Substitutions in a minibinder against HypA

An exposed β-strand edge poses a problem of specificity: its backbone can hydrogen-bond to almost any partner strand, so a binder must also suit the surrounding side chains. Here the edge belonged to hydrogenase maturation factor HypA from the TACK group, and it lay beside a helix, among both charged and nonpolar residues. All structures and binding effects described here were computed, and none was tested by experiment.

Target sequence: MHEWALAEGIVSTAVRVAEDEGLLKITEIVIDIGELQQVEHEILMFALEQLKTPTMKDARFVLKPIQGRFRCRVCGEEWAFIPETVDKEASEAIHFVPEMAHVYIKCSQCGSPDFDVTEGRGVWLESVKGLKRDE

Starting minibinder, 73 residues: QHYPPPFVLEPLGNGRFRLSVFVNGRLARTVEFTLPPGELYVERFRGHEARIRMLADGTVIMEDDGQRREFKQ

A model of the two together, with the target as the first chain:
């Protein structure tokens, strides 16, 4: 399952950070989830909770949505993905299949459909907080 | 040839901090967090890490890209 593999990678990375820094325990893990990333948050959270290691037994997982952002390849205009500004059918299509953004969205400055997604893709570990043993 | 670091730490008082991340001189991320003595906060951004911790005496240490900086609170 896609979410399970992501959770394994996140936990593995958090453990590596804890080992590298000599943490006695992890208290908080912040995970960035791109708004334009196809992932089920409830399934991801369930997998994270099941894969907790002893070091992170009491850790709080925080799923942080990262707003999608675009840059026009023609004119260089940058803008944010705002789901409320597209119709509900388009918004749901983009949520389910993020590549559909290129079908529904055009540069607000020049009208070109040729843009880059500069933010809002991916799932990654943003931060780890924990108790350090000593100096 | 001084080059601004990609991470800038600002104390906000009462154990609170603001960390700003810059890319090509432009603000890309801002986070605020608490950091009690004895805790370490690791922020990761596009293959870079900043490690921030507070010592028992209130000294704050930040390490990023092999650079170590100390701050008094």

In the starting model, the binder's fourth strand ran along this edge, with the backbones of L40, V42 and R44 bonded to target G130, V128 and E126, respectively. The third and fifth strands added mostly polar contacts. Each mutant was made from the best design so far, and substitutions were carried forward only where stated.

1. Scoring of P4→R against the target placed it far below the starting design in predicted binding. P4 lay in a loop with no lasting target contact, yet the mutant could not be placed reliably on HypA. The contacts did not explain the loss.

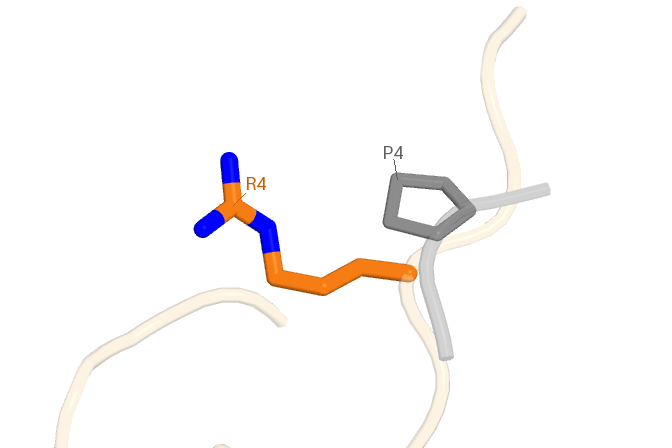
P4→R, with no target residue near enough to draw; close-ups show the old side chain in gray, the new one in orange and target residues in blue. These views use one predicted model apiece and draw its polar contacts as dashes; the discussion ignores those that don't recur across predictions.

2. In the models, R29→I seemed highly unfavorable to binding. From the third strand, R29 had formed salt bridges with target D32 and E126, despite the like charge of target K64 nearby. The mutant had no dependable binding mode, plausibly because a short hydrocarbon side chain cannot pair with these carboxylates.

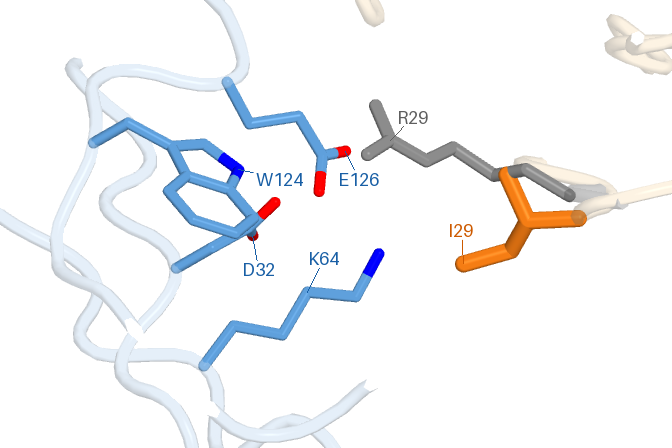
R29→I, overlaid on the earlier pose, with target D32, K64, W124 and E126.

3. Y41→S was predicted to make the binder neither tighter nor looser. The fourth-strand tyrosine had rested against target S127 and K129, whereas serine touched only K129. Binder F33 and V42 gained packing against target K129 and E21, respectively, while binder R29 and E43 lost theirs against target E126. The aromatic ring appeared dispensable, but Y41 stayed.

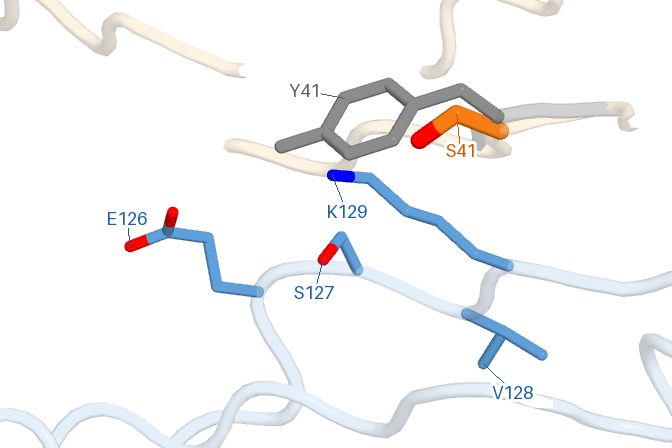
Y41→S beside target E126, S127, V128 and K129.

4. The modeled interaction between the target and the V42→I + L55→W mutant suffered badly. V42 had leaned on V17 of the target helix, while L55, in the fifth strand, had made no regular target contact. No well-defined complex emerged, and this mutant alone could not show which substitution was responsible.

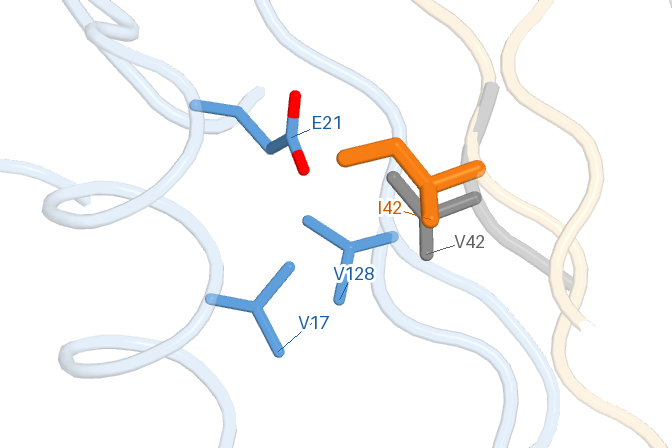
V42→I near target V17, E21 and V128.

5. The predicted effect of L40→K + E43→K on binding was a reduction. On the fourth strand, K40 kept leucine's backbone bond and its packing against target E21 and L23, gaining a salt bridge to E21 but losing contact with target K132. K43 turned a repulsion from target E126 into a salt bridge, though it approached the positive target K64. Elsewhere, binder R44 lost its hydrogen bond to the target L125 backbone, and binder R29 its packing against target E126. The new ion pairs apparently did not cover these costs.

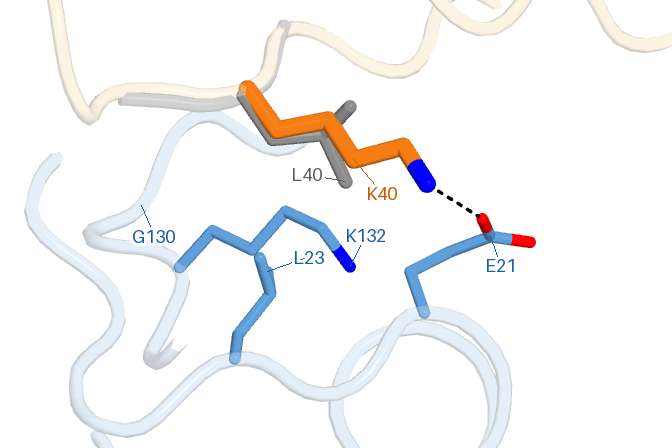
L40→K among target E21, L23, G130 and K132.

6. Against the target, the V42→A mutant was predicted to perform far worse than the best design so far. Its placement became uncertain. Alanine can make the same backbone bonds as valine, so the loss may have reflected poorer reach toward target V17 or a weaker preference for strands.

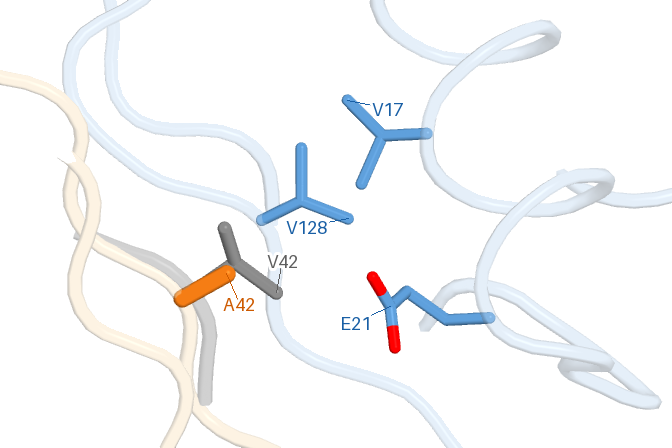
V42→A, overlaid on the earlier pose, with target V17, E21 and V128.

7. Scoring placed V42→L far below the best design so far in predicted binding. Valine's contacts with target V17 and V128 gave way to an unresolved interface. Hydrophobicity alone was evidently insufficient; leucine branches farther from the backbone and may have fitted poorly against the helix.

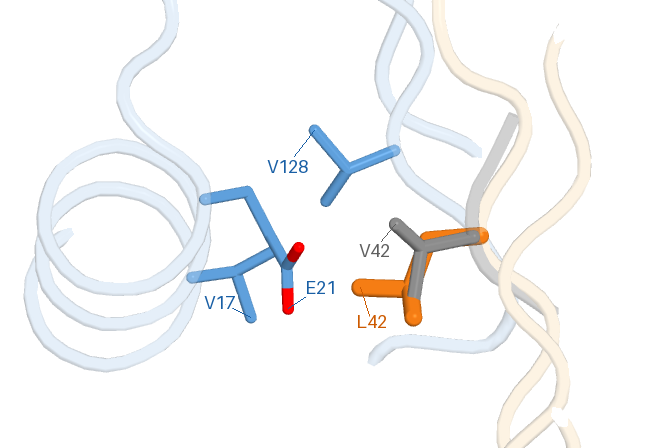
V42→L, overlaid on the earlier pose, with target V17, E21 and V128.

8. L40→E seemed strongly unfavorable to modeled binding. Leucine had nestled among target E21, L23 and K132, and the mutant found no reliable arrangement. A carboxylate there would probably be costly to strip of water and be repelled by target E21.

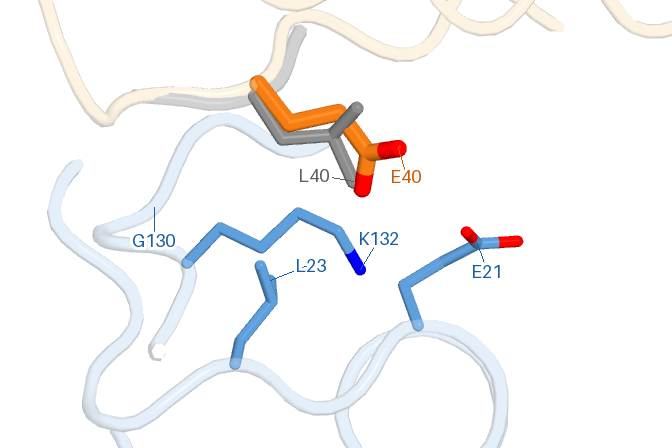
L40→E, overlaid on the earlier pose, with target E21, L23, G130 and K132.

9. V42→I alone was predicted to leave the binder about as tight as before. Isoleucine preserved the contact with target V17 and the backbone bond to V128, and also touched target E21. Like valine, it branches at the β-carbon, which suggested that this shape mattered. The result also implicated L55→W, alone or in combination, in the loss seen with mutant 4. Valine was retained.

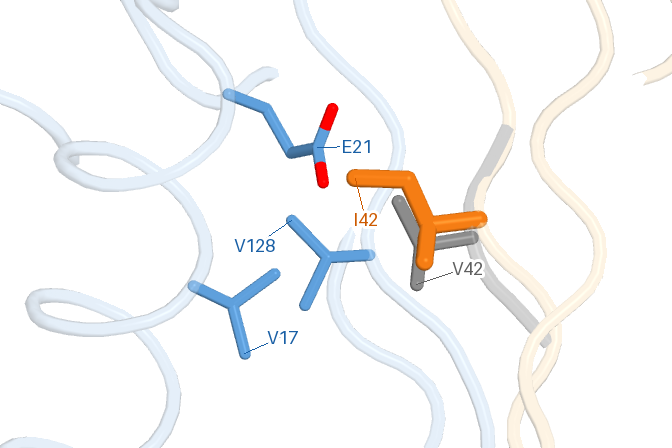
V42→I beside target V17, E21 and V128.

10. The computed interaction between the target and the G38→W + V42→F mutant suffered greatly. G38, in the loop before the fourth strand, had made a backbone bond with target K132, and V42 had touched target V17. The mutant could not be positioned with confidence. Crowding by the rings was plausible, but neither substitution was tried alone.

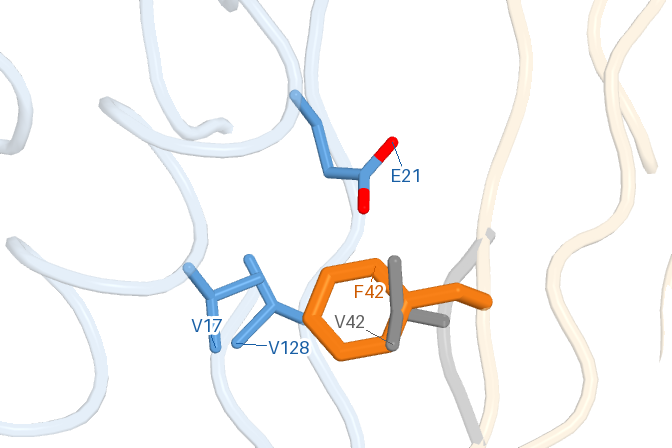
V42→F, overlaid on the earlier pose, with target V17, E21 and V128.

11. The predicted effect of R68→E on binding was an improvement, and it was carried forward. Neither residue at this seventh-strand position made sustained contact with HypA, although binder Y41 gained a hydrogen bond to target S127. Any benefit was presumably indirect, perhaps acting through the binder's fold or overall charge.

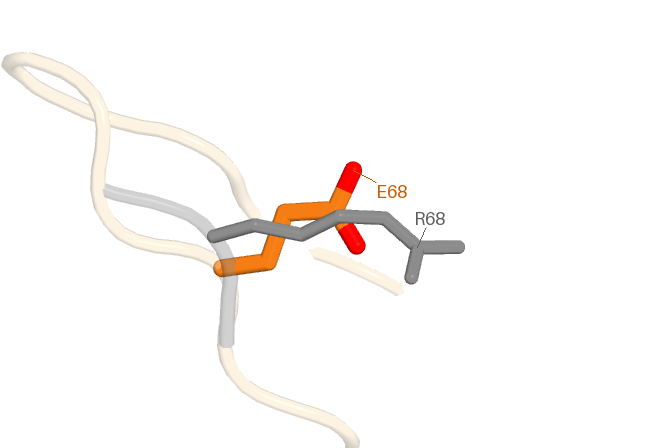
R68→E, with no target residue close enough to draw.

12. Against the target, the R53→F + M54→Y mutant performed far worse in the models than the best design so far, which now carried E68. In that design's fifth strand, R53 had sat near the like charge of target K132, and M54 had no persistent target contact. Although that repulsion was removed, no trustworthy complex resulted.

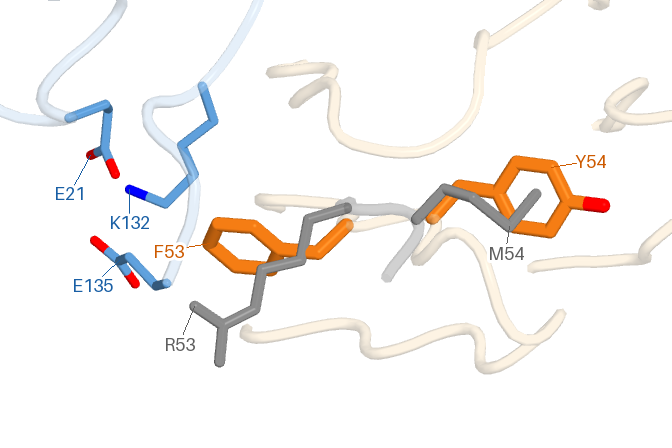
R53→F + M54→Y, overlaid on the earlier pose, with target E21, K132 and E135.

13. M54→Y alone was predicted to make the binder much looser. Tyrosine, like methionine, made no consistent target contact. Binder Y41 lost its hydrogen bond to target S127 and binder L35 gained packing against target K129, shifts that hardly explained so large a drop. M54→Y could thus have accounted for the preceding result, leaving the effect of R53→F unknown.

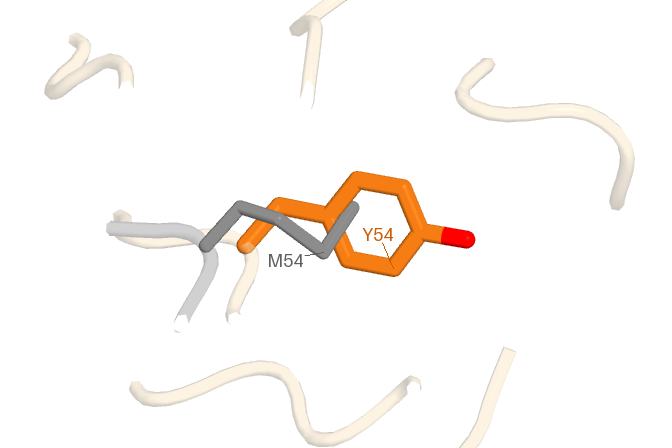
M54→Y, with no target residue within drawing range.

14. The predicted interaction between the target and the G38→A + R44→S mutant suffered severely. G38 had bonded to the target K132 backbone, while R44, at the other end of the paired strand, had lain against target L125 and E126 and hydrogen-bonded to their backbones. The mutant had no clear binding mode. Serine lacks arginine's reach, but either substitution could have been responsible.

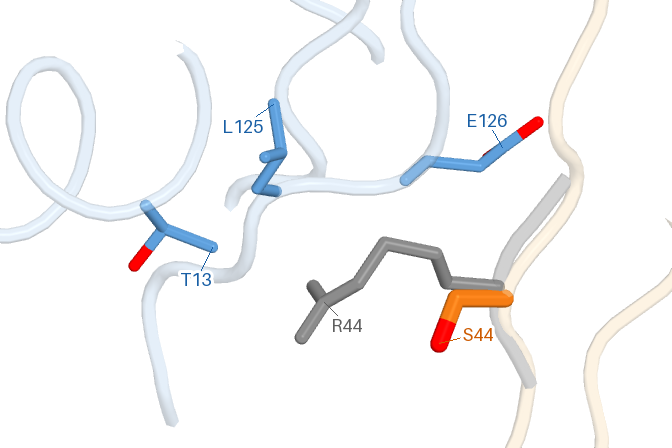
R44→S, overlaid on the earlier pose, with target T13, L125 and E126.

15. The computed effect of L40→Q + R44→S on binding was a large reduction. A polar amide replaced the leucine that had touched target E21 and L23, and the long side chain beside target L125 was again shortened. The interface could not be resolved. Suspicion fell on the recurring R44→S, though it was never isolated.

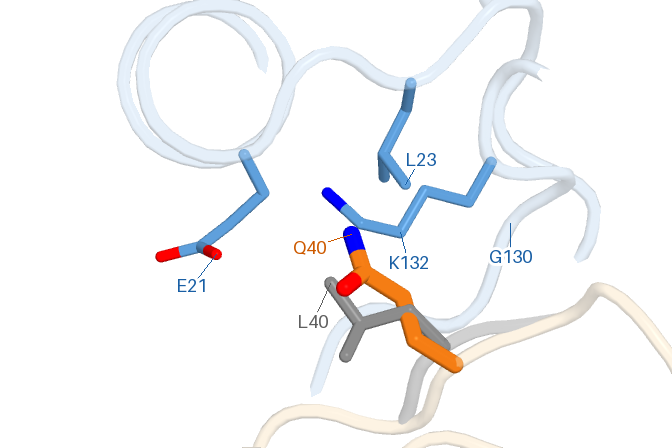
L40→Q, overlaid on the earlier pose, with target E21, L23, G130 and K132.

16. Against the target, the R44→K mutant was predicted to perform far worse than the best design so far. Lysine kept the positive charge, yet the binder no longer docked convincingly. Arginine's broad, flat guanidinium group may have offered packing or hydrogen bonding near target L125 that an amine could not reproduce.

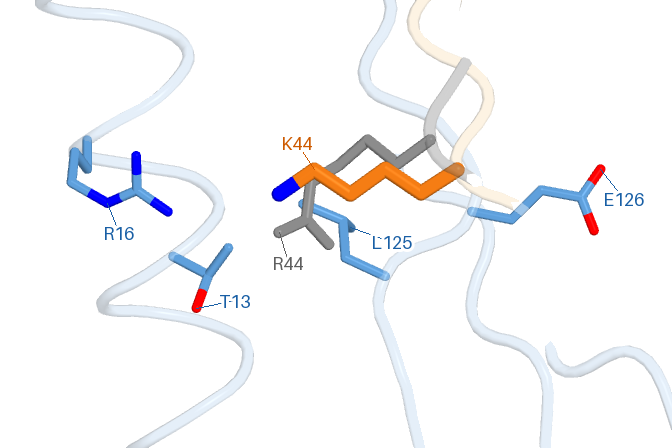
R44→K near target T13, R16, L125 and E126.

17. Scoring put V42→P far below the best design so far in expected binding, with no reliable complex. Proline lacks an amide hydrogen and distorts strands, so it probably disrupted the pairing with target V128 along with valine's fit against target V17.

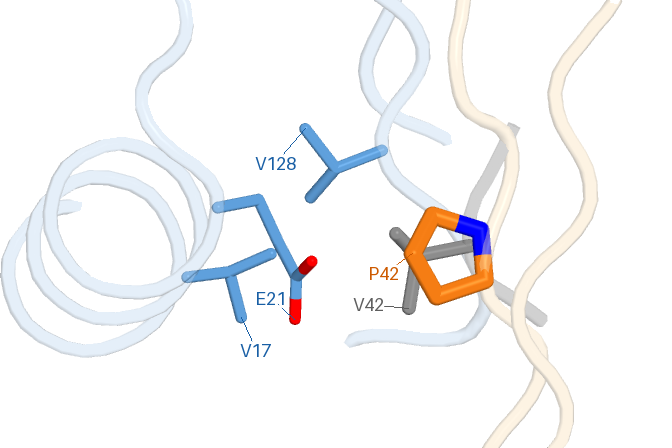
V42→P, overlaid on the earlier pose, with target V17, E21 and V128.

18. P6→E seemed favorable to predicted binding and was kept alongside E68. Neither residue at this first-strand position engaged the target steadily, and the only contact change was the loss of binder R29's salt bridge to target E126, which did not explain the gain. Removing a proline may have regularized the binder's own sheet.

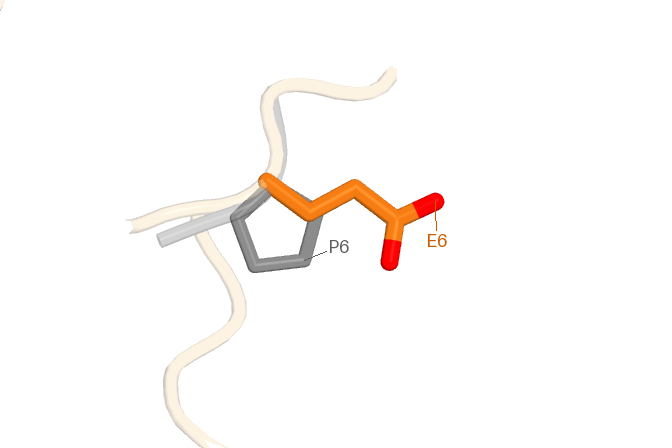
P6→E, with no target residue near enough to show.

19. G38→Q + E43→H was predicted to make the binder tighter, and both substitutions were kept. Q38 preserved the backbone bond to target K132 and added packing against L131 of the target. H43 still rested on target E126, without glutamate's repulsion. The binder's P37 backbone gained a hydrogen bond to target K132, and binder E39 gained packing and a hydrogen bond with target T27. Meanwhile, binder R29 stopped packing against target E126, and binder R44 lost its bond to the target L125 backbone. Either substitution, or both, could have supplied the gain.

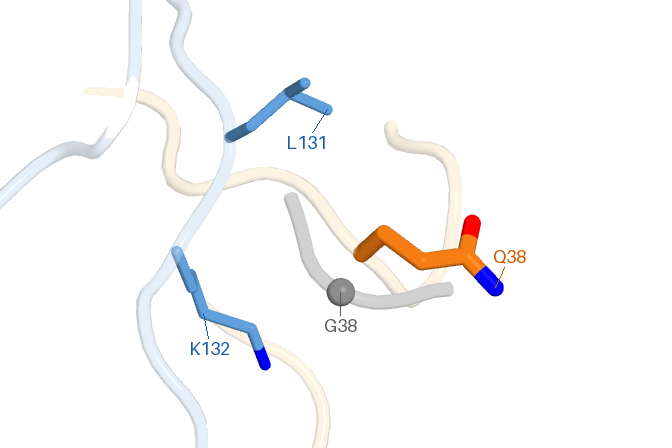
G38→Q beside target L131 and K132.

The best design overall carried P6→E + G38→Q + E43→H + R68→E. It had a confidently modeled interface and was predicted to bind far better than the starting design.

Final sequence: QHYPPEFVLEPLGNGRFRLSVFVNGRLARTVEFTLPPQELYVHRFRGHEARIRMLADGTVIMEDDGQEREFKQ

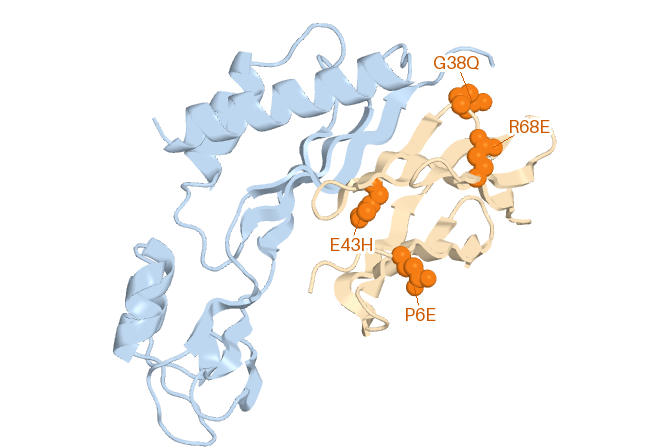
The final complex, with the target in pale blue, the binder in pale orange and side chains that differ from the start as orange spheres.

The predictions favored an unbroken backbone pairing between binder positions 38 to 44 and target E126 to K132. Position 42, facing target V17, called for a β-branched hydrophobic residue, valine or isoleucine. Leucine did best at 40, against target E21 and L23. Arginine was preferred at 44, where it finally lay on target T13 and L125, and at 29, where it paired with target D32, E119 and E126. Position 41 accepted tyrosine or serine. Glutamine at 38 and histidine at 43 were favored as a pair, and away from the interface, glutamate helped at both 6 and 68.

The models disfavored alanine, leucine or proline at 42, glutamate at 40, lysine at 44, isoleucine at 29, and lysines at 40 and 43 together, despite their salt bridges. Positions without target contacts also needed care: arginine at 4, tyrosine at 54 and possibly tryptophan at 55 sharply weakened predicted binding.